The target was the ADP-ribose pyrophosphatase YjhB, a NUDIX family protein from an unclassified Phyllobacterium; the sequence used may be a single domain. The site spanned strands, their neighboring loops and part of a helix, and the binder was a 65-residue helical miniprotein. All structures here were predicted, and every outcome was computed from them rather than measured.

Target sequence: MAQIPLSPTVDGVSAVCIRNEAFLLVERGREPSKGWLAFPGGRREEGEAPDAAAIRELFEETGIIATEVSYLDTVVFDYSTPEFPAPKAYHLAVFLAHDPVGEAVAADDAAAVHWLKFEEMAAFDVTPSVLEMADTLTRNFKS

Starting binder: MKSFEEYLDGIPLPESFKRLMRAFEAGEPEAARALARDLARSGISEREVRRLVEQVVMKYEFENN

Predicted complex (target, then binder):
Amino acid sequence: MAQIPLSPTVDGVSAVCIRNEAFLLVERGREPSKGWLAFPGGRREEGEAPDAAAIRELFEETGIIATEVSYLDTVVFDYSTPEFPAPKAYHLAVFLAHDPVGEAVAADDAAAVHWLKFEEMAAFDVTPSVLEMADTLTRNFKS
Amino acid sequence: MKSFEEYLDGIPLPESFKRLMRAFEAGEPEAARALARDLARSGISEREVRRLVEQVVMKYEFENN
């Protein structure tokens, strides 16, 4: 089992829900990313464990209930260049939801929900980080 | 709290990328896609352009929500 990162630098979280090899994605409702599809997620609240934040955000945005998640990976958002090193990177911890229950319905800041297999994602504005994770997980379905 | 335009003015990225990102913020996705294709023709892969756009947008949202 992958370990939750030791660092307190987790800024945000996301939750991966899979049913019948399809991934639950939410459509972002606000500019500048309006219309982008991503995993349900959001900022971690002060004092909140990252796994608890993933469970909370999944419920708030989609109504899906998961009582257990496991850590998959951390996506780092850092646009610094060699000429202009940025002082701060942002860390998004990605979790797999176990036995998610309920019907997904867009709520909170999500404009819509989509269940997409990896092969279907090319027709949508799915974020690159989500495409990479979905590709990796889809390959694992065959093992 | 900075607007996305003010945020872009303060970061060290080429103006071609900033124009693309401003088109996204203005709700002009066709213009943004045309700019992304133009950048890809200049030797930066479309995948790399999309990843950079994601990084800037998500960092902005983390800093300015």

On the target, the site included strand residues R28, W36, R43, F77 and Y90, loop residues P32, Y79, F84 and T127, and helix residues P128 and S129. Each step mutated the baseline, the best binder so far, and was compared with it.

## Step 1: E54→F, K59→L

In binder helix 4, E54 hydrogen-bonded to target T127 and S129, while K59 lay against target Y79 and Y90 and bonded to the K88 backbone. Predicted binding was essentially unchanged, and the baseline stayed. The variant could not be placed reliably, so contacts did not explain why losing these polar groups was tolerated.

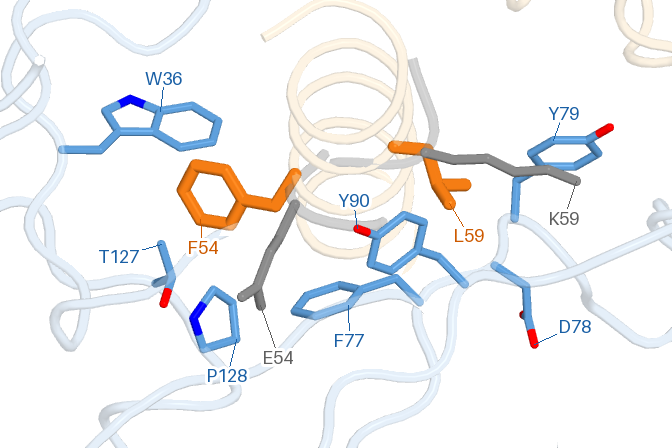
E54→F and K59→L near target F77, Y79, Y90 and T127, with old side chains gray, new ones orange and target residues blue. These views use one predicted model apiece and draw its polar contacts as dashes; the text follows the consensus of the predictions, so the two can differ.

## Step 2: F62→R

F62, late in helix 4, nestled among target D11, G12, R43, F77 and Y90. Arginine was predicted to weaken binding and was dropped. No dependable pose emerged, but a flexible, charged chain probably replaced the ring poorly, especially beside the target's positive R43.

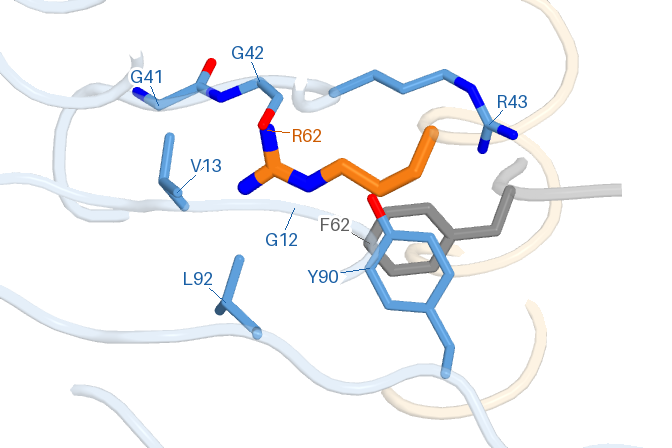
F62→R near target G12, R43, Y90 and L92.

## Step 3: Y7→F, L13→Y, E54→A, V57→P

Binder Y7 hydrogen-bonded to target Y79, which loop residue L13 also touched. E54 held target T127 and S129, and V57 met target P32 and W36. The set was disfavored by the calculation and discarded. Its pose was uncertain; proline may have disrupted helix 4, though no mutation was isolated.

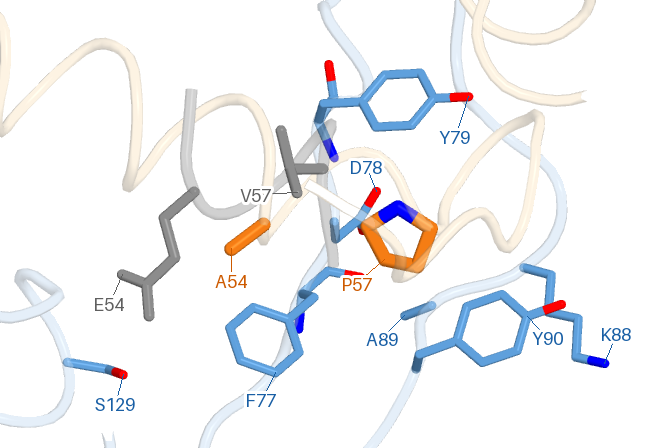
E54→A and V57→P laid onto the earlier pose, near target F77, Y79 and S129.

## Step 4: Q55→S

Q55, in helix 4, rested on target F77. Serine was predicted to strengthen binding and entered the baseline. It kept F77, touched target D78 and hydrogen-bonded to its backbone, while binder R51 gained a bond to the target V76 backbone. A short polar side chain probably let the helix sit closer to this strand.

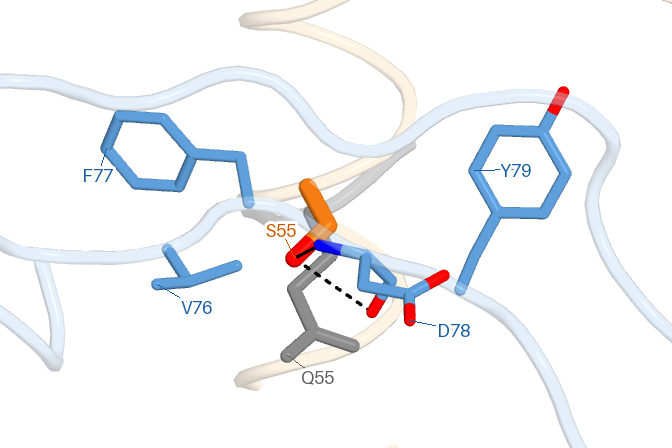
Q55→S beside target V76, F77, D78 and Y79.

## Step 5: E54→R, E63→D

E54 bonded to target T127 and S129, and E63, at the end of helix 4, to target Y90. Predicted binding was much weaker, so neither was kept. With no trustworthy pose, one could only infer that arginine lacked the needed hydrogen-bond acceptors or that aspartate fell short of Y90.

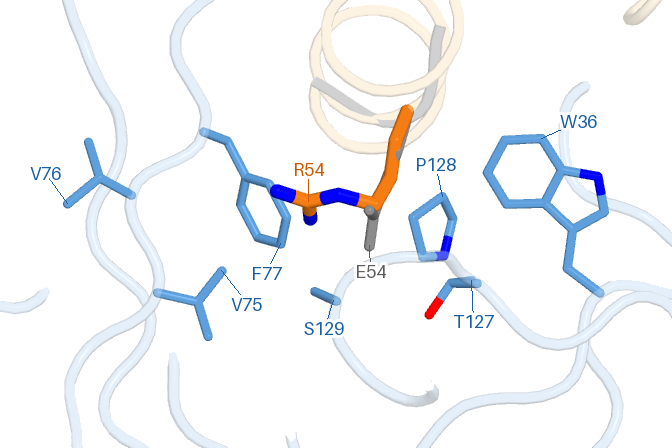
E54→R laid onto the earlier pose, near target F77, T127, P128 and S129.

## Step 6: I11→M, L13→R, V56→S, K59→E

All these positions touched target Y79, I11 and L13 from the binder's loop and V56 and K59 from helix 4. The variant came out far behind in the prediction and was set aside. It had no reliable placement, but making the ring's surroundings more polar plausibly spoiled its burial.

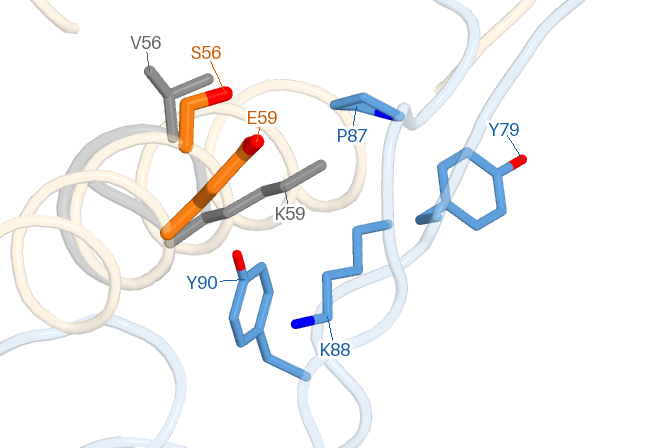
K59→E and V56→S near target Y79, P87, K88 and Y90.

## Step 7: F24→Q, E54→Y, V57→K, E63→R

F24, in helix 2, had no consistent partner. E54 engaged target T127 and S129, V57 target P32 and W36, and E63 target Y90. Predicted binding was sharply reduced, and the baseline stood. The pose was unresolved; a lysine against nonpolar rings was one of several possible costs.

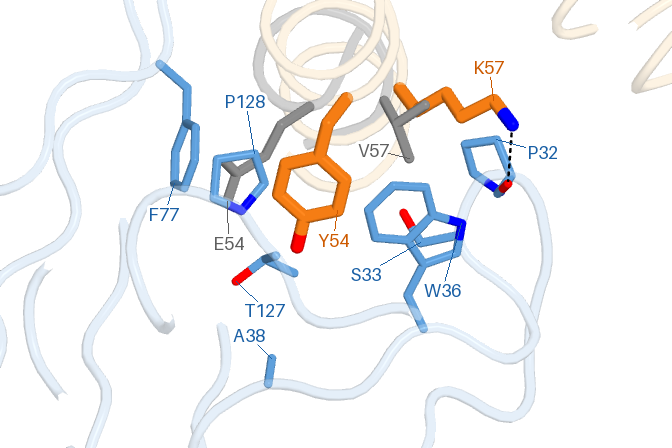
E54→Y and V57→K near target P32, W36, F77 and T127.

## Step 8: Y7→F, E25→F, E54→D, V57→L

Binder Y7 now only grazed target Y79, as E25 did target E31; E54 and V57 retained their partners. The calculation strongly disfavored the combination, which was dropped. No clear pose formed. Aspartate preserved the charge at 54 but may have lacked reach, or leucine may have crowded target W36.

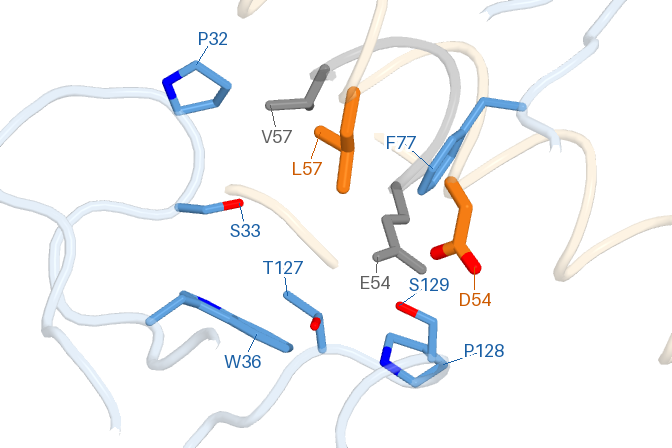
E54→D and V57→L near target P32, W36, T127 and S129.

## Step 9: E54→L, N65→Q

E54 bonded to target T127 and S129, while the terminal N65 just brushed target R43. The pair was predicted to weaken binding greatly and was rejected, again without a settled pose. The mildness of N65→Q pointed toward position 54, although phenylalanine's tolerance in step 1 meant lost hydrogen bonds could not be the whole explanation.

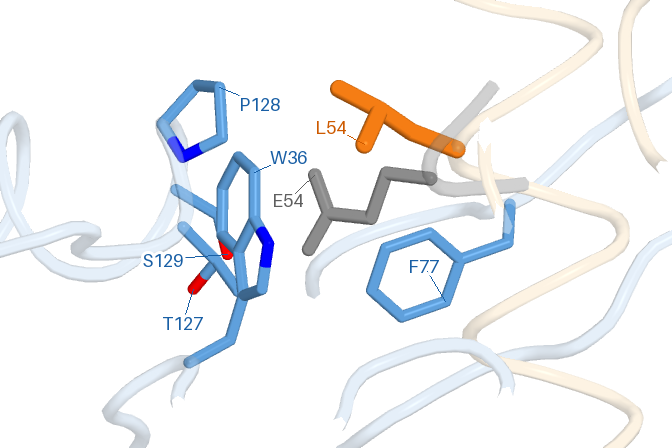
E54→L near target F77, T127, P128 and S129.

## Step 10: L39→Y, V56→L, M58→A, E63→S

L39, in helix 3, made no lasting target contact. V56, M58 and E63 lay against target Y79, F77 and Y90, respectively. Predicted binding fell steeply, and nothing was retained. The placement was unreliable, but shortening 58 and 63 may have uncovered the target's aromatic rings.

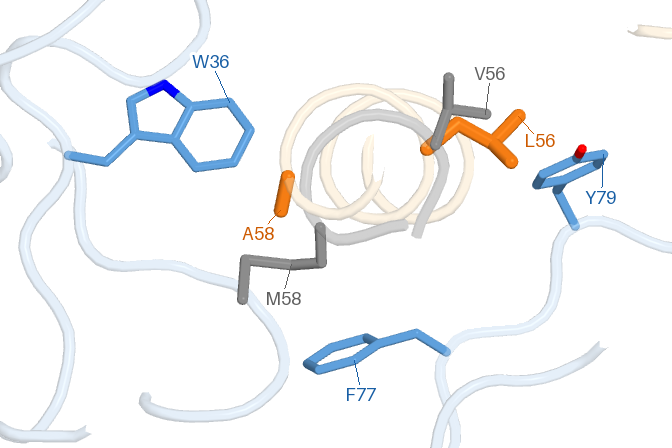
M58→A and V56→L laid onto the earlier pose, near target W36, F77 and Y79.

## Step 11: R51→V, E61→M

In helix 4, R51 bonded to the target V76 backbone and formed a salt bridge with target E132; E61 paired with target R28 and bonded to S33. The variant came out behind in the prediction and was discarded. V51 touched target P128, M61 lay on R28 and bonded through its backbone to R43, and binder V57 left target W36. The new contacts apparently did not repay the lost charge pairs.

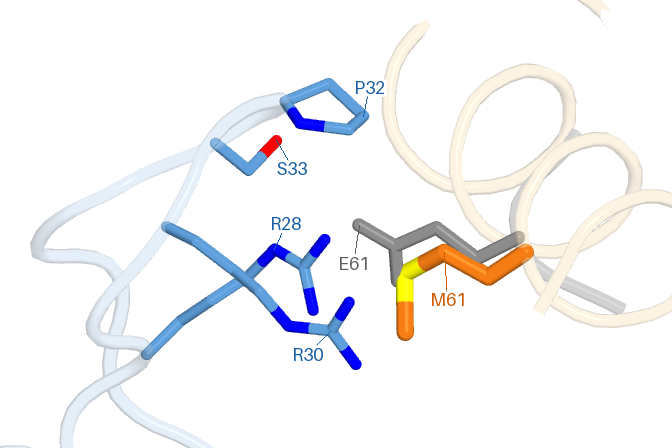
E61→M near target R28, R30, P32 and S33.

## Step 12: L52→I

L52, in helix 4, leaned on target Y79. Predicted binding stayed about level, so leucine remained. Isoleucine only skimmed the ring, suggesting that this contact contributed little.

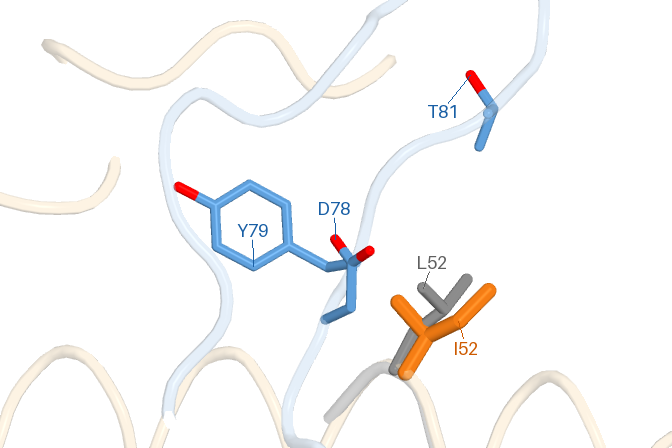
L52→I beside target D78, Y79 and T81.

## Step 13: P12→F, P14→W, R50→W, M58→I

In the binder's loop, P12 grazed target F84 and P85, and P14 sat on F84. R50 brushed target P128, and M58 covered target F77. Predicted binding was weaker, and the set was dropped. F12 found no regular partner, while W14, W50 and I58 met target P82, W36 and F77, respectively. Despite gains elsewhere, binder I11 and L13 left target Y79 and F4 left target P32, perhaps because bulky rings displaced the loop.

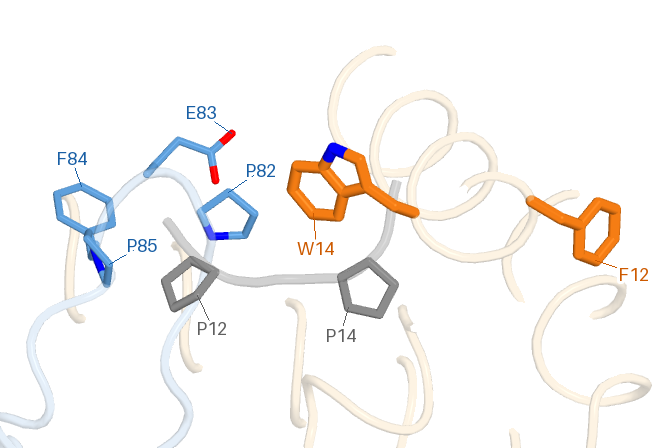
P14→W and P12→F near target P82, E83, F84 and P85.

## Step 14: F24→L, R41→D, L52→I, K59→T

Binder F24 and R41, in helices 2 and 3, had no persistent target contacts. L52 touched target Y79, and K59 touched Y79 and Y90 and bonded to the K88 backbone. Predicted binding was greatly improved, and all were carried forward.

I52 and T59 kept those ring contacts. Binder P12 gained target Y79 and P87, and P14 gained T81, although binder R51 lost target V76 and E132. Compact threonine may have let the loops close together, but its share could not be separated, and L52→I alone had been neutral.

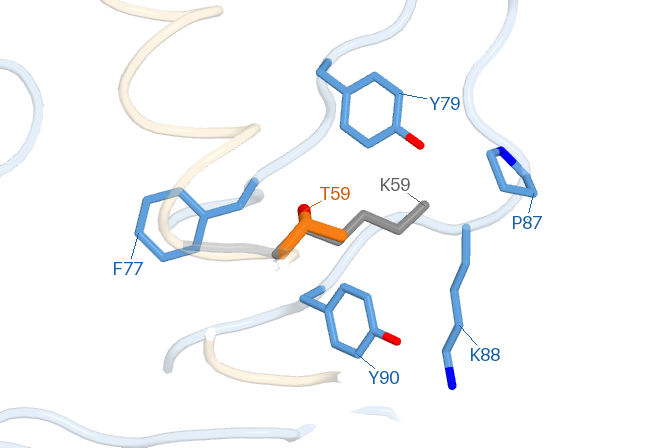
K59→T near target F77, Y79, P87, K88 and Y90.

## Step 15: P12→V, P14→L

Binder P12 now rested on target Y79, F84 and P87, and P14 on T81 and F84. The mutations were strongly disfavored by the calculation and not adopted. The binder shifted: V12 lost steady contact, L14 only grazed target E83, and binder I11 slipped off target Y79. Removing both prolines probably loosened the loop's shape.

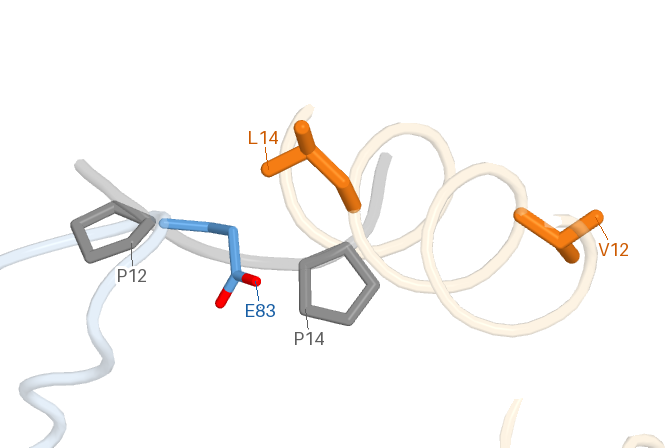
P12→V and P14→L near target E83, with the old binder laid onto the new pose.

## Step 16: P14→N, R47→H, M58→V, F62→V

Binder P14 touched target T81 and F84, R47 paired with target E132, M58 met target F77, and F62 sat among target D11, G12, F77 and Y90. Predicted binding was reduced, leaving the baseline in place. N14 kept only F84, H47 lost the salt bridge, V58 added target L92, and V62 retained just Y90. Underfilling the space at 62 was one likely cost.

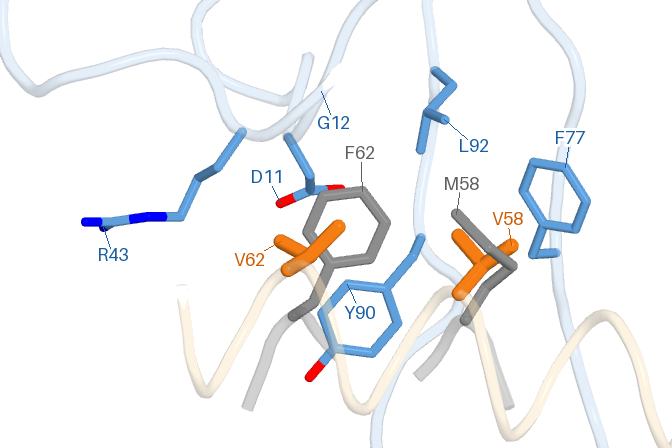
F62→V and M58→V near target D11, G12, F77, Y90 and L92.

## Step 17: P12→R

Binder P12 lay against target Y79, F84 and P87. Arginine made no appreciable difference to predicted binding and was not kept. It touched only F84, so this proline's other contacts seemed dispensable. The loss in step 15 might instead have reflected P14→L, valine specifically, or the pairing.

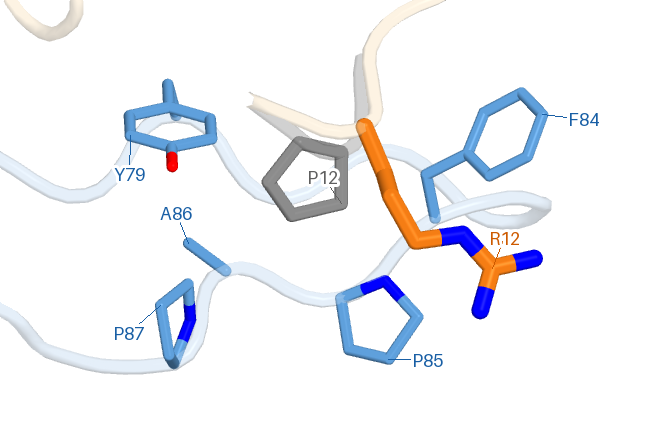
P12→R near target Y79, F84, P85 and P87.

## Step 18: T59→I, F62→N

Binder T59 bridged target Y79 and Y90, and F62 occupied the neighboring hollow by target G12. The pair came out far behind in the prediction and was dropped. I59 kept only Y79, N62 only Y90, and binder P12 and I52 left Y79. As with valine, a small residue at 62 probably left the hollow unfilled, though isoleucine may have contributed.

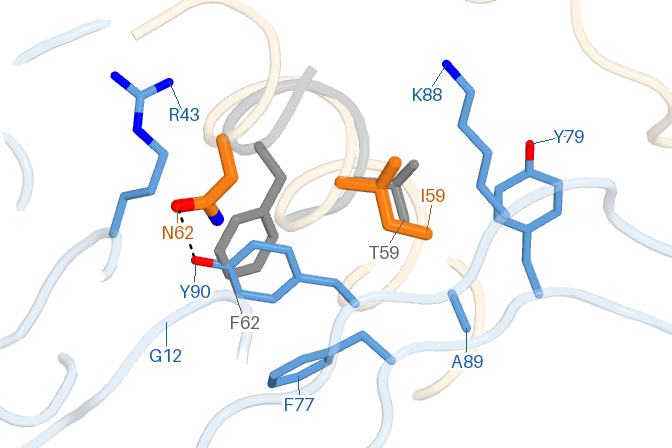
F62→N and T59→I near target G12, R43, F77, Y79 and Y90.

## Step 19: Y7→F, V49→I

Binder Y7, in helix 1, scarcely reached target Y79, and V49, in helix 4, had no steady partner. The pair was favored by the calculation and became the baseline. Neither new residue held a target contact; binder R50 gained target P128, and I52 left Y79. The contacts did not explain the gain, which might have come from packing within the binder.

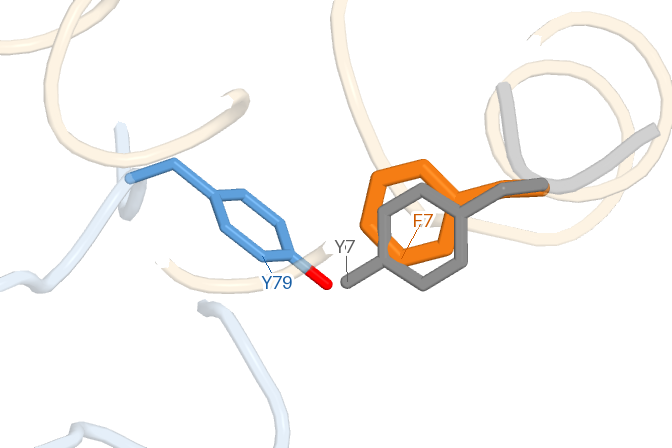
Y7→F near target Y79.

## The final design

The best design carried Y7→F, F24→L, R41→D, V49→I, L52→I, Q55→S and K59→T. Its predicted binding was much stronger than the starting binder's, and its modelled interface was confident.

Final binder: MKSFEEFLDGIPLPESFKRLMRALEAGEPEAARALARDLADSGISEREIRRIVESVVMTYEFENN

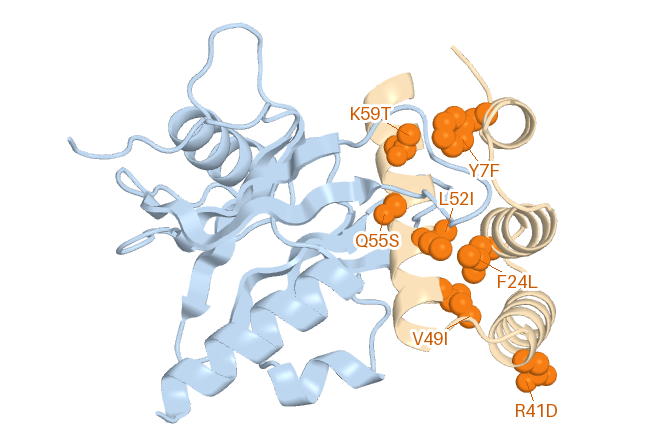
The final complex, with the target pale blue, the binder pale orange and side chains that differ from the start as orange spheres.

## What the target wanted

The predictions favored helix 4 as the main contact, with a small polar serine at 55 bonding to the target D78 backbone and phenylalanine at 62 among target G12, F77 and Y90. These had the clearest support from single mutations. Favored designs also kept nonpolar I11, L13 and V56 around target Y79, V57 against P32 and W36, and M58 on F77. Threonine at 59 and proline at 14 belonged to the best design, though neither was tested alone.

Among charged positions, the predictions favored retaining E54 for target T127 and S129, E61 for R28, and E63 for Y90. That evidence came from combined mutations, and one E54 replacement was neutral. Positions 12 and 52 each tolerated a substitution. The changes to avoid, by these calculations, were arginine or small residues at 62, added polarity around target Y79, stripping the charges at 51 and 61 together, and replacing both loop prolines.